The target is the intracellular proteinase inhibitor from Halobacterium, possibly a single domain of it.

Target sequence: MLDASVTASVVDGDLELAFTVRNTGDEPVECSFRDGQRVDAVAERDDDSERDADEVWRYGDGRLFSMALGTETIPTGGEATFDATWHDPDPGEYRVRVWLAATDADASAETRVSVA

Starting nanobody, numbered sequentially rather than by an antibody scheme: QVQLVESGGGLVQAGGSLRLSCAASGRTFSDLAMAWFRQAPGKEREFVAAVPGPNIKVYADSVKGRFTISRDNAKNTVFLQMNSLKPEDTAVYYCAAADSDSFSSSEDDYEYWGQGTQVTVSS

A model of the two together, with the target as the first chain:
Amino acid sequence: MLDASVTASVVDGDLELAFTVRNTGDEPVECSFRDGQRVDAVAERDDDSERDADEVWRYGDGRLFSMALGTETIPTGGEATFDATWHDPDPGEYRVRVWLAATDADASAETRVSVA
Amino acid sequence: QVQLVESGGGLVQAGGSLRLSCAASGRTFSDLAMAWFRQAPGKEREFVAAVPGPNIKVYADSVKGRFTISRDNAKNTVFLQMNSLKPEDTAVYYCAAADSDSFSSSEDDYEYWGQGTQVTVSS
């Protein structure tokens, strides 16, 4: 079973995300990927706006990934950490969600962050 | 042909720290998945940590939170920072590499191996 968490911090004007996936099960978990992308993430404004969440940033947009199929195996009881950066976000309050871009495994996490 | 040479092993008291280095030569380092394994006397060699790509690090349960793997492609070197060492960490530590952009915790998937460096943690 996979458990996930994400931390977000502002460093030199960039929002840095650390996404950790933990294998809490009793056997290794193999994650399959269609290309070089390992994670994806979105940021939405965290205001009292009641309607559809407006995606203001998407990690996978505009990035180039290898076309090669890939796998990542998380050992029993082990963990994997993935880094992602949102460069120079506008000041604001955000909900950030990050997930594995795996075809055969689910792991996701959300955090709230203030950018000044 | 890739040659891997470990260094930085030694004797340290429990609770202490060591930093292992693995220098690679021969082929383009940036194309390799790099990993550390270890073998205690009388035990099978076990996975410790891997850095299959620049934004991915993988750790075994026994070391997560205490060990940090990193790589410096400009120096063709992978490192293992070992903190909060325990007597159970006593082992020969091996650097391993695979010509692949995918991770594996299985030693059978790694083509290139160093000769190992001894780490001894005294209580």
């Amino acid at each position: 079973m996979l458990d996930a968490s994400v931390t977000a911090s502002v460093v030199d004007g960039d929002l840095e995300l650390a996404f950790t996936v933990r294998n809490t099960g009793d056997e290794p978990v193999e994650c399959s990927f269609r290309d070089g992308q390992r994670v994806d993430a979105v940021a939405e404004r965290d205001d009292d706006s009641e309607r559809d969440a407006d995606e203001v940033w998407r990690y996978g947009d505009g990035r180039l990934f290898s076309m090669a199929l890939g796998t990542e195996t998380i050992p029993t009881g082990g963990e994997a950490t993935f880094d992602a950066t949102w460069h120079d976000p506008d000041p604001g309050e955000y909900r950030v969600r990050v997930w594995l871009a795996a075809t055969d495994a689910d792991a996701s996490a959300e955090t709230r962050v203030s950018v000044a | 042909q890739v040659q891997l040479v470990e260094s930085g092993g030694g004797l340290v008291q429990a609770g202490g720290s060591l930093r292992l280095s693995c220098a690679a030569s021969g082929r383009t380092f940036s194309d390799l998945a790099m990993a550390w394994f270890r073998q205690a006397p009388g035990k099978e060699r076990e996975f410790v940590a891997a850095v299959p790509g620049p934004n991915i690090k993988v750790y075994a349960d026994s070391v997560k939170g205490r060990f940090t793997i990193s790589r410096d492609n400009a120096k063709n070197t992978v490192f293992l920072q070992m903190n909060s060492l325990k007597p159970e960490d006593t082992a020969v530590y091996y650097c391993a590499a695979a010509d692949s952009d995918s991770f594996s915790s299985s030693e059978d998937d790694y083509e290139y191996w160093g000769q190992g460096t001894q780490v001894t943690v005294s209580s």

All structures and effects on binding described here are computed predictions, not laboratory measurements.

## Variant 1

What do p.Tyr59Trp and p.Phe103Met do to the starting nanobody?

Prediction: Together they are harmless, and the start remains the working design. In CDR2, Trp59 keeps the backbone hydrogen bond to target Glu79 but loses tyrosine's packing there. In CDR3, Phe103 hydrogen-bonds to target Thr71 and Glu72 and rests against Glu72, Thr73 and Pro75, whereas Met103 only grazes this strand. The lost contacts do not explain the unchanged outcome.

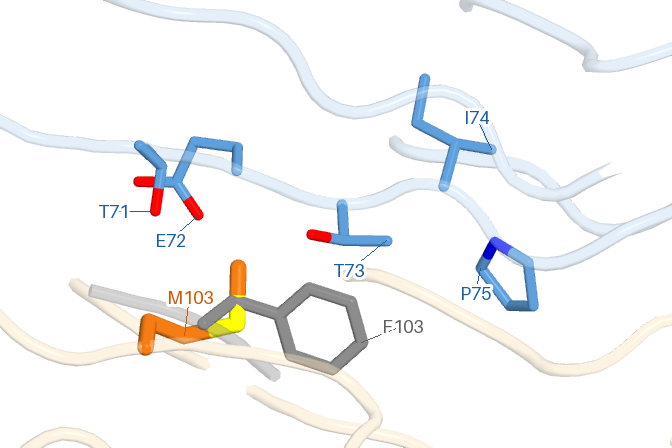
The p.Phe103Met replacement beside target Thr71 to Pro75, with the old side chain gray, the new one orange and target residues blue. Here and below, any dashes link polar atoms that lie close in one sampled model; a bond that most other predictions lack is treated as absent in the text.

## Variant 2

How does the binder fare with p.Val58Gly and p.Asp101Ser?

Prediction: The pair is very harmful, leaving no reliable binding pose. Val58 sits against target Pro75 and Ala80, while Asp101 only brushes the target. Glycine removes a nonpolar contact and loosens the backbone, so it is the likelier cause, though neither replacement is tested alone.

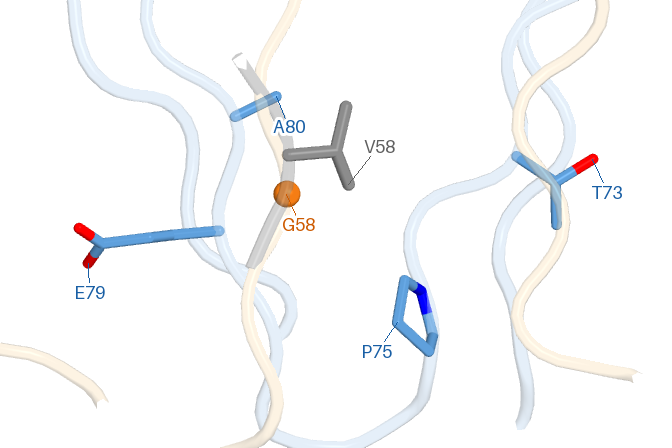
The p.Val58Gly replacement near target Thr73, Pro75, Glu79 and Ala80.

## Variant 3

What if p.Tyr59Gln accompanies p.Phe103Met?

Prediction: This combination is harmless but is not adopted. Gln59 retains the backbone bond and packing with target Glu79 and adds a hydrogen bond to it. Met103 loses phenylalanine's packing but pairs its backbone with target Thr71 and Thr73. Binder Pro52 and Ser105 gain contact with target Glu72 and Pro75, respectively, so gains may offset losses.

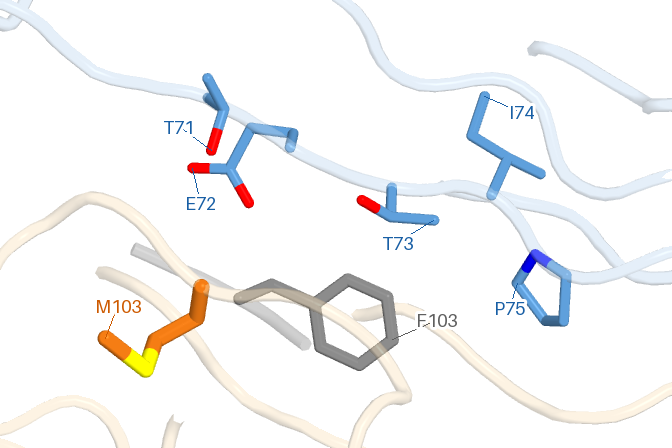
The p.Phe103Met replacement along target Thr71 to Pro75.

## Variant 4

What follows from p.Tyr59Ala with p.Ser102Leu?

Prediction: These are strongly harmful, and no dependable pose emerges. Alanine offers little to replace the ring of Tyr59 against target Glu79. Leucine lacks the hydroxyl with which Ser102 can bond to the backbone of target Thr71. Either loss could be responsible.

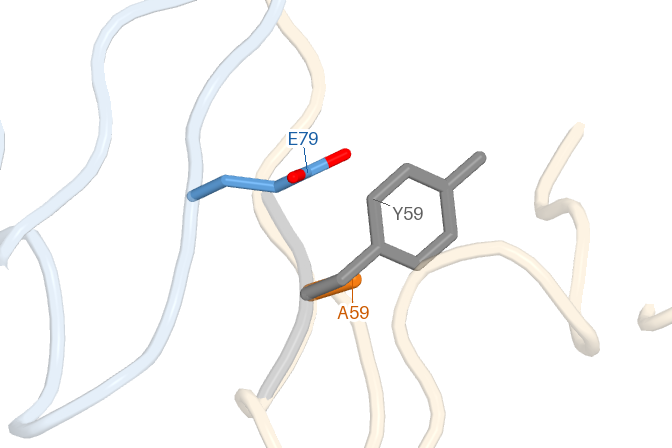
The p.Tyr59Ala replacement at target Glu79, with the variant laid onto the earlier pose.

## Variant 5

How do the CDR2 neighbors p.Ile56Thr and p.Lys57Arg affect the complex?

Prediction: They are helpful, and both enter the working design. Thr56 still touches target Phe82 but gives up isoleucine's contact with Glu72. Arg57 keeps lysine's backbone bond to target Thr81, now also lies against that residue, and forms a salt bridge with Asp83. Arginine's long reach and broad, positively charged tip plausibly supply the gain, although threonine may contribute.

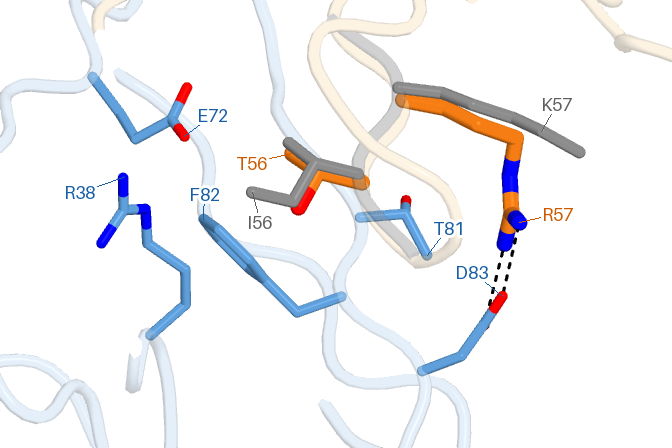
The p.Lys57Arg and p.Ile56Thr replacements near target Glu72, Thr81, Phe82 and Asp83.

## Variant 6

What is the effect of p.Val58Tyr plus p.Ser102Asp?

Prediction: The effect is severely harmful, with no convincing placement of the binder. Tyrosine may be too large for the spot that Val58 occupies against target Pro75 and Ala80. Aspartate also brings a charge to where Ser102 bonds with the backbone of target Thr71, so the cause is uncertain.

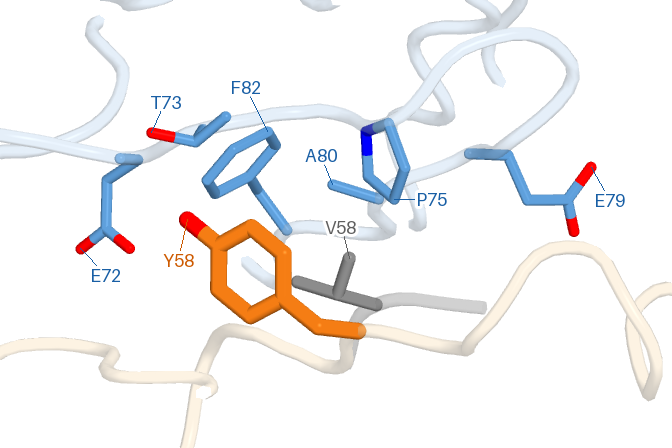
The p.Val58Tyr replacement among target Glu72, Thr73, Pro75, Ala80 and Phe82.

## Variant 7

What happens with p.Val58Ile and p.Tyr110Phe?

Prediction: The pair is very helpful and is carried forward. Ile58 meets target Pro75 and Ala80 as valine does, and its extra carbon may fill the space better. CDR3 also settles closer: Ser102 now rests on target Thr71, and the Phe103 backbone gains hydrogen bonding with Thr73. Position 110 has no lasting target contact before or after, but an indirect contribution cannot be excluded.

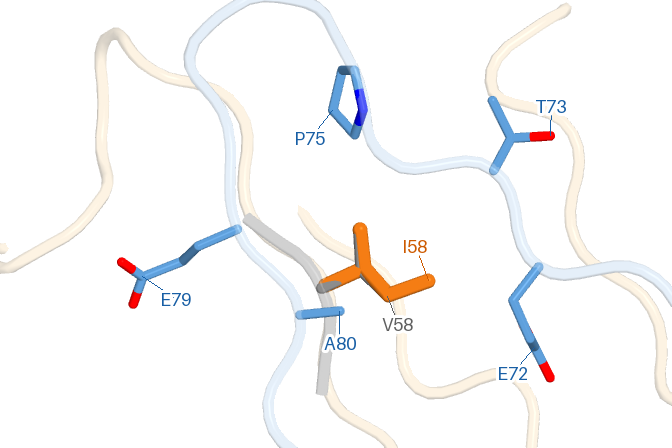
The p.Val58Ile replacement near target Thr73, Pro75 and Ala80.

## Variant 8

How does CDR3 respond to p.Asp101Asn and p.Ser102Asn?

Prediction: Both together are harmless, and the working design stays as it is. Position 101 trades a backbone bond to target Arg38 for one to Thr71. Asn102 loses serine's packing on target Thr71 but keeps the bond to its backbone and adds further hydrogen bonding. Binder Phe103 shifts its packing from target Thr73 to Glu72, and binder Asn55 stops leaning on Asp83. The exchanges seem to balance.

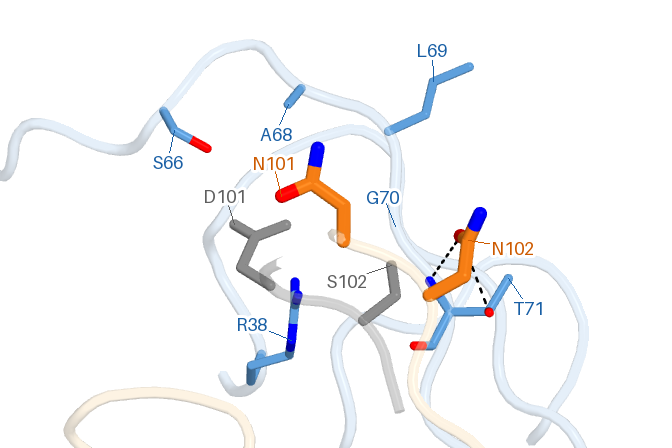
The p.Asp101Asn and p.Ser102Asn replacements near target Arg38 and Ala68 to Thr71.

## Variant 9

What comes of p.Thr56Ser with p.Phe103Tyr?

Prediction: They are harmful. Ser56 stays against target Phe82 and gains a hydrogen bond to Glu72. Tyr103, however, loses the bonds and packing with target Thr73, keeping the backbone bond to Thr71 and leaning on Glu72. Binder Ser102 loses its hold on target Thr71, and binder Asn55 its packing on Asp83. The added ring hydroxyl may push CDR3 out of place.

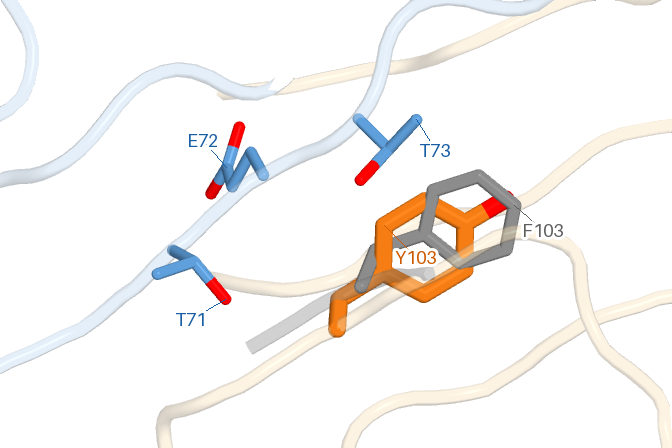
The p.Phe103Tyr replacement beside target Thr71, Glu72 and Thr73.

## Variant 10

What do p.Asn55Arg and p.Ile58Arg do in CDR2?

Prediction: They prove highly harmful, and the pose becomes unreliable. Asn55 lies against target Asp83 and pairs with its backbone, a setting that might suit a positive charge. Arg58, though, puts a long, charged chain where isoleucine meets the nonpolar target residues Pro75 and Ala80, making it the more probable culprit.

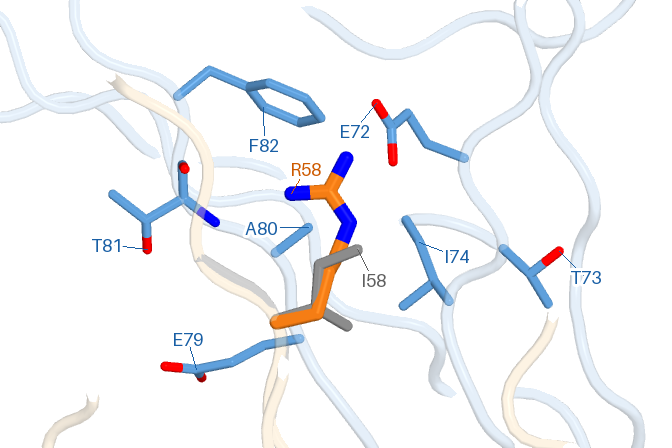
The p.Ile58Arg replacement near target Ile74, Ala80 and Phe82, with the variant laid onto the earlier pose.

## Variant 11

How does the design fare with p.Asn55Tyr and p.Ser102Gly?

Prediction: This variant is very harmful. Tyr55 keeps the backbone bond to target Asp83 but not the packing. Gly102 loses serine's hydrogen bond and hardly reaches target Thr71, while binder Phe103 lets go of Thr73. A flexible glycine without a hydroxyl may unsettle this stretch of CDR3, though the tyrosine could share the blame.

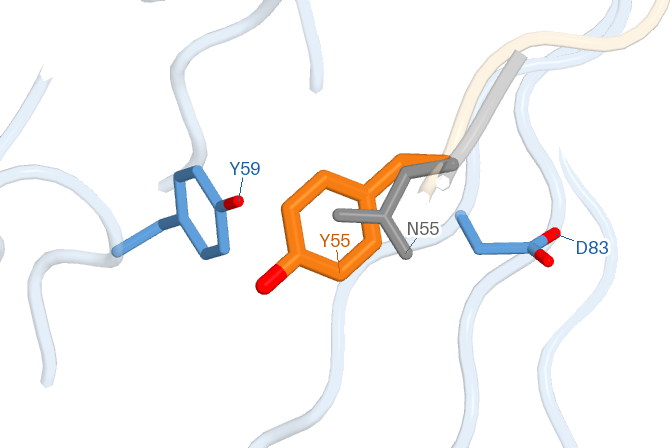
The p.Asn55Tyr replacement beside the target's Tyr59 and Asp83.

## Variant 12

What results from p.Arg57Val and p.Tyr59His?

Prediction: The result is strongly harmful. Backbone bonds to target Thr81 and Glu79 survive, but Val57 loses the Asp83 salt bridge and the Thr81 packing, and His59 no longer rests on Glu79. Binder Asn55 also loses packing on target Asp83. Backbone pairing apparently needs side-chain support.

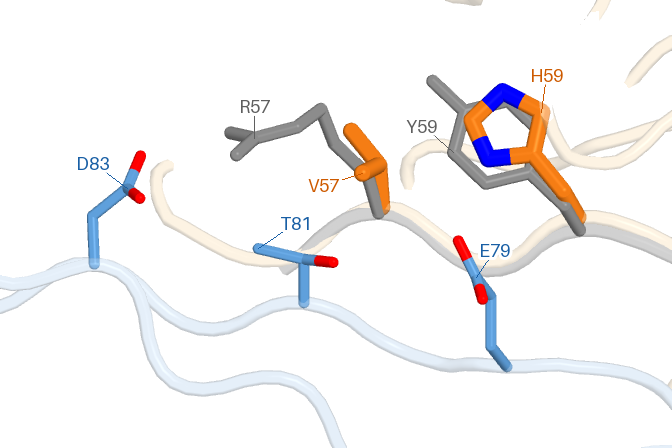
The p.Arg57Val and p.Tyr59His replacements along target Glu79, Thr81 and Asp83.

## Variant 13

What if p.Pro54Ala is combined with p.Ser102Asp?

Prediction: The combination is harmful. Neither Pro54 nor Ala54 holds a steady target contact, though removing proline could relax CDR2. Asp102 still bonds to the backbone of target Thr71 but loses serine's packing, and binder Asp101 loses its bond to target Arg38. The cost could arise in either loop.

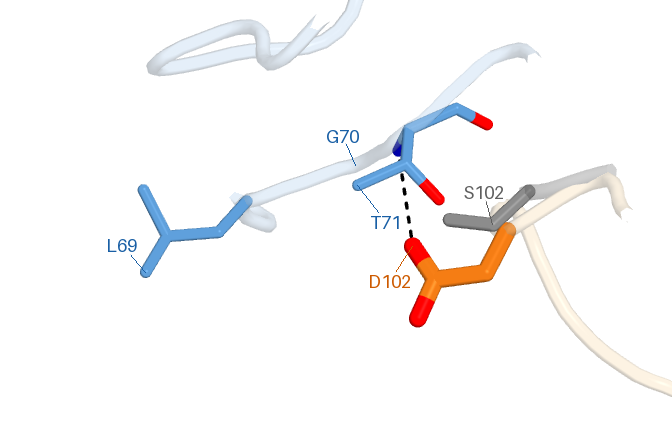
The p.Ser102Asp replacement near target Leu69, Gly70 and Thr71.

## Variant 14

How do p.Arg57Lys and p.Ser104Asn change the picture?

Prediction: They are harmful. Lys57 keeps the backbone bond to target Thr81 but loses the packing and the Asp83 salt bridge, suggesting that positive charge alone is insufficient. Asn104 presses on target Thr73, which serine only skims, yet binder Ser102 and Phe103 lose their packing on Thr71 and Thr73.

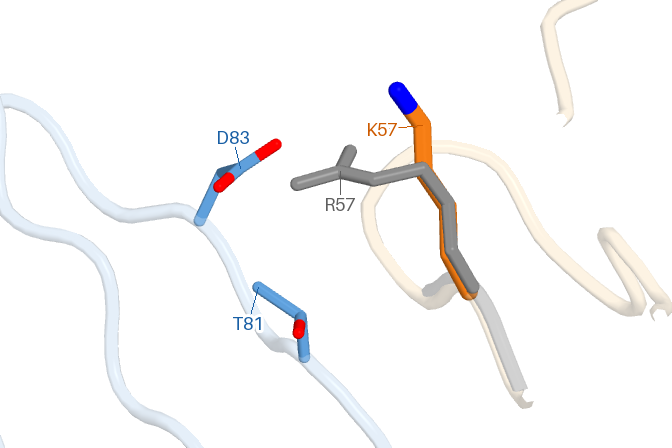
The p.Arg57Lys replacement near target Thr81 and Asp83.

## Variant 15

What is the outcome of p.Arg57Phe with p.Ser102Thr?

Prediction: This pairing comes out harmful. Phe57 preserves both the backbone bond and packing with target Thr81 but cannot form a salt bridge to Asp83. Thr102 retains a hydroxyl yet loses the bond and packing with target Thr71, perhaps because its branch fits poorly. Binder Phe103 also loses packing on target Thr73.

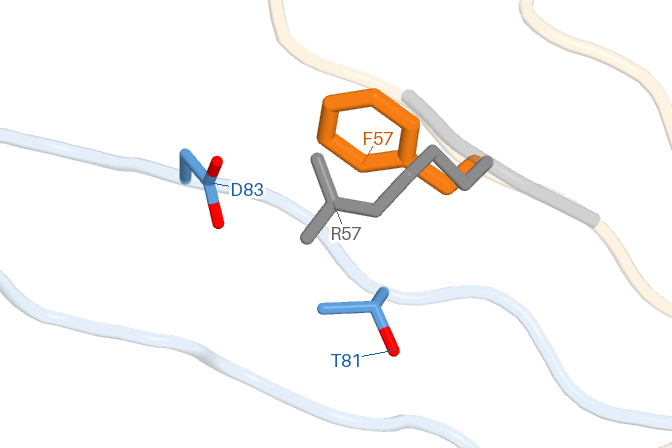
The p.Arg57Phe replacement near target Thr81 and Asp83.

## Variant 16

What happens to CDR2 with p.Pro52Thr and p.Pro54Glu?

Prediction: The replacements are helpful, and both join the working design. Thr52 keeps proline's packing on target Glu72 and adds a hydrogen bond, and binder Thr56 now touches and bonds to Glu72 too. Glu54, unlike proline, reaches target Gly36 and Arg38, where its negative charge may be welcome, although no salt bridge appears. Binder Ser102 gains a bond to target Thr71. These gains seem to outweigh the lost contacts of binder Asn55 with target Asp83 and binder Asp101 with target Arg38.

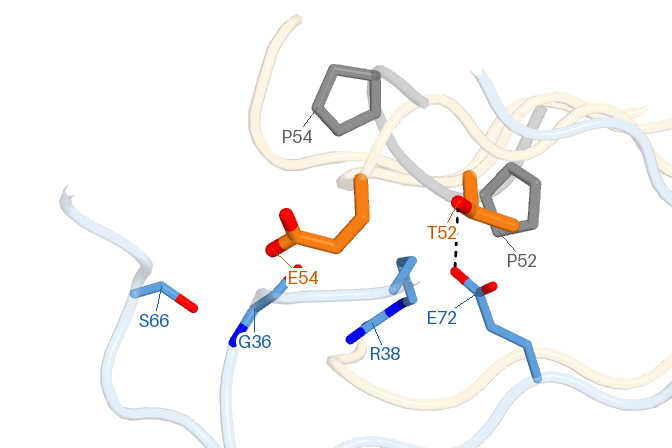
The p.Pro54Glu and p.Pro52Thr replacements near target Gly36, Arg38 and Glu72, with the old binder laid onto the new pose.

## Variant 17

What do p.Ala98Leu and p.Ser102Asp do in CDR3?

Prediction: Together they are very harmful. Asp102 shifts its packing from target Thr71 to Gly70 and bonds to the Thr71 backbone. Binder Thr52 loses target Glu72 and binder Glu54 loses Gly36, although binder Asn55 gains a bond to Asp83. Position 98 makes no steady target contact either way, so leucine's bulk may act indirectly by reshaping the loops.

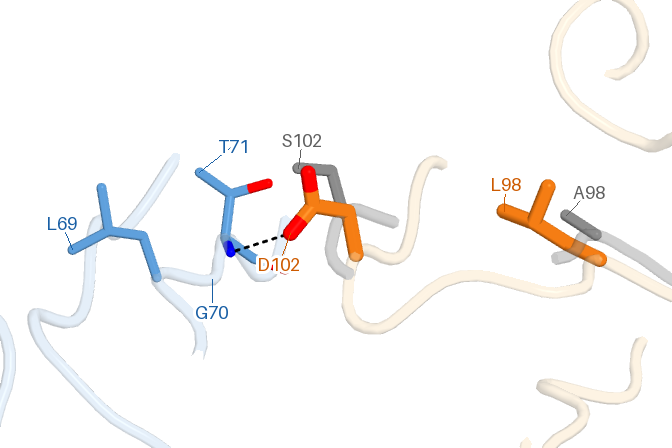
The p.Ser102Asp and p.Ala98Leu replacements, with target Leu69, Gly70 and Thr71.

## Variant 18

What about p.Ser102Asp alongside p.Glu111Asp?

Prediction: This pair is harmless but is not kept. Asp102 gives up serine's packing on target Thr71 while hydrogen-bonding to that residue, including its backbone. Position 111 remains without steady target contact, and binder Arg57 loses packing on target Thr81. Aspartate can thus be tolerated at 102, which points toward Leu98 as the main problem in variant 17.

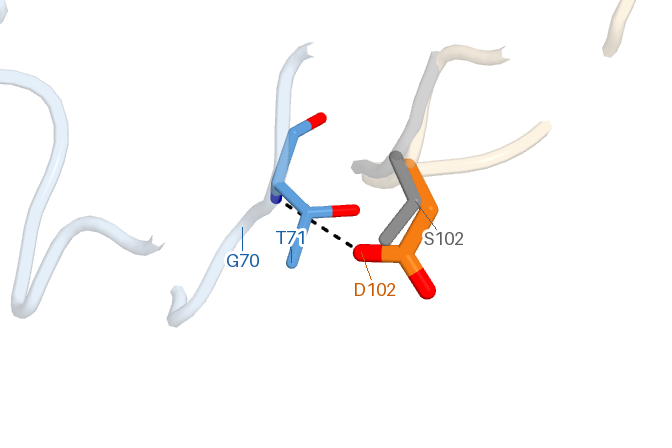
The p.Ser102Asp replacement beside target Gly70 and Thr71.

## Variant 19

How do p.Tyr59Met and p.Ser105Tyr fare?

Prediction: They are harmful and are set aside. Met59 keeps tyrosine's backbone bond and packing with target Glu79. Whereas Ser105 only brushes target Pro75, Tyr105 lies against Pro28, Thr73 and Pro75. Binder Asn55 gains a bond to target Asp83, but binder Thr52 loses Glu72 and binder Glu54 loses Gly36. The new ring may tilt the binder away from those contacts.

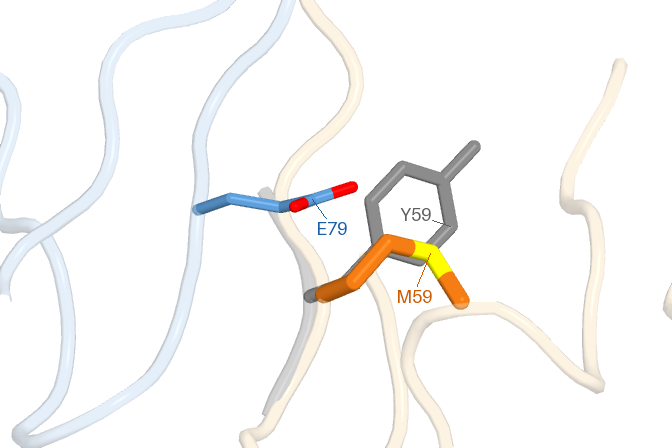
The p.Tyr59Met replacement beside target Glu79.

## What this target wants

The best design is variant 16, which carries p.Pro52Thr, p.Pro54Glu, p.Ile56Thr, p.Lys57Arg, p.Val58Ile and p.Tyr110Phe. It is predicted to bind far better than the start, with a confidently modelled interface.

Final sequence: QVQLVESGGGLVQAGGSLRLSCAASGRTFSDLAMAWFRQAPGKEREFVAAVTGENTRIYADSVKGRFTISRDNAKNTVFLQMNSLKPEDTAVYYCAAADSDSFSSSEDDFEYWGQGTQVTVSS

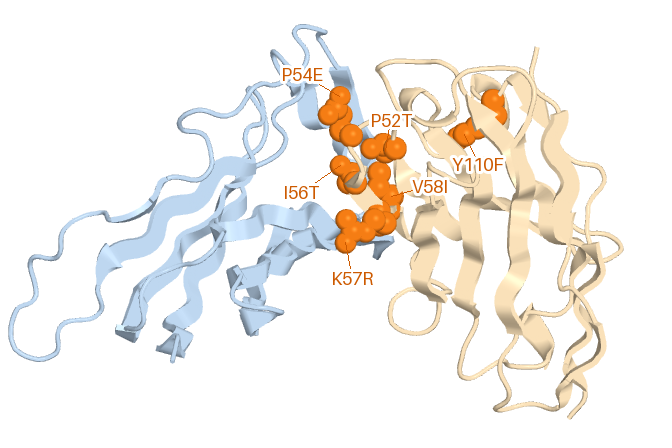
The whole final complex, with the target pale blue, the binder pale orange and side chains that differ from the start as orange spheres.

The predictions favor a binder that pairs its backbone with exposed target strands: binder positions 57 and 59 with target Thr81 and Glu79, and binder position 103 with target Thr71 and Thr73. Framework residues complete the patch, with Phe47 on target Pro75, Asp61 on Gly77, and Lys64 on Gly77 and Glu79.

In CDR2, the favored side chains are a medium, branched, nonpolar one at 58, best isoleucine, against target Pro75 and Ala80, and arginine at 57 to reach target Asp83. Small hydroxyl-bearing residues at 52 and 56 suit target Glu72, and glutamate at 54 fits beside target Arg38. Tyrosine serves at 59, with tryptophan and glutamine tolerated. In CDR3, position 102 favors a compact polar group that bonds to target Thr71, whether serine, asparagine or sometimes aspartate. Phenylalanine suits 103, with methionine tolerated in the starting design.

Because replacements come in pairs, individual blame remains an inference. Still, the predictions argue against glycine, tyrosine or arginine at 58, giving up arginine at 57, glycine, leucine or threonine at 102, tyrosine at 103, and added bulk at 98 or 105.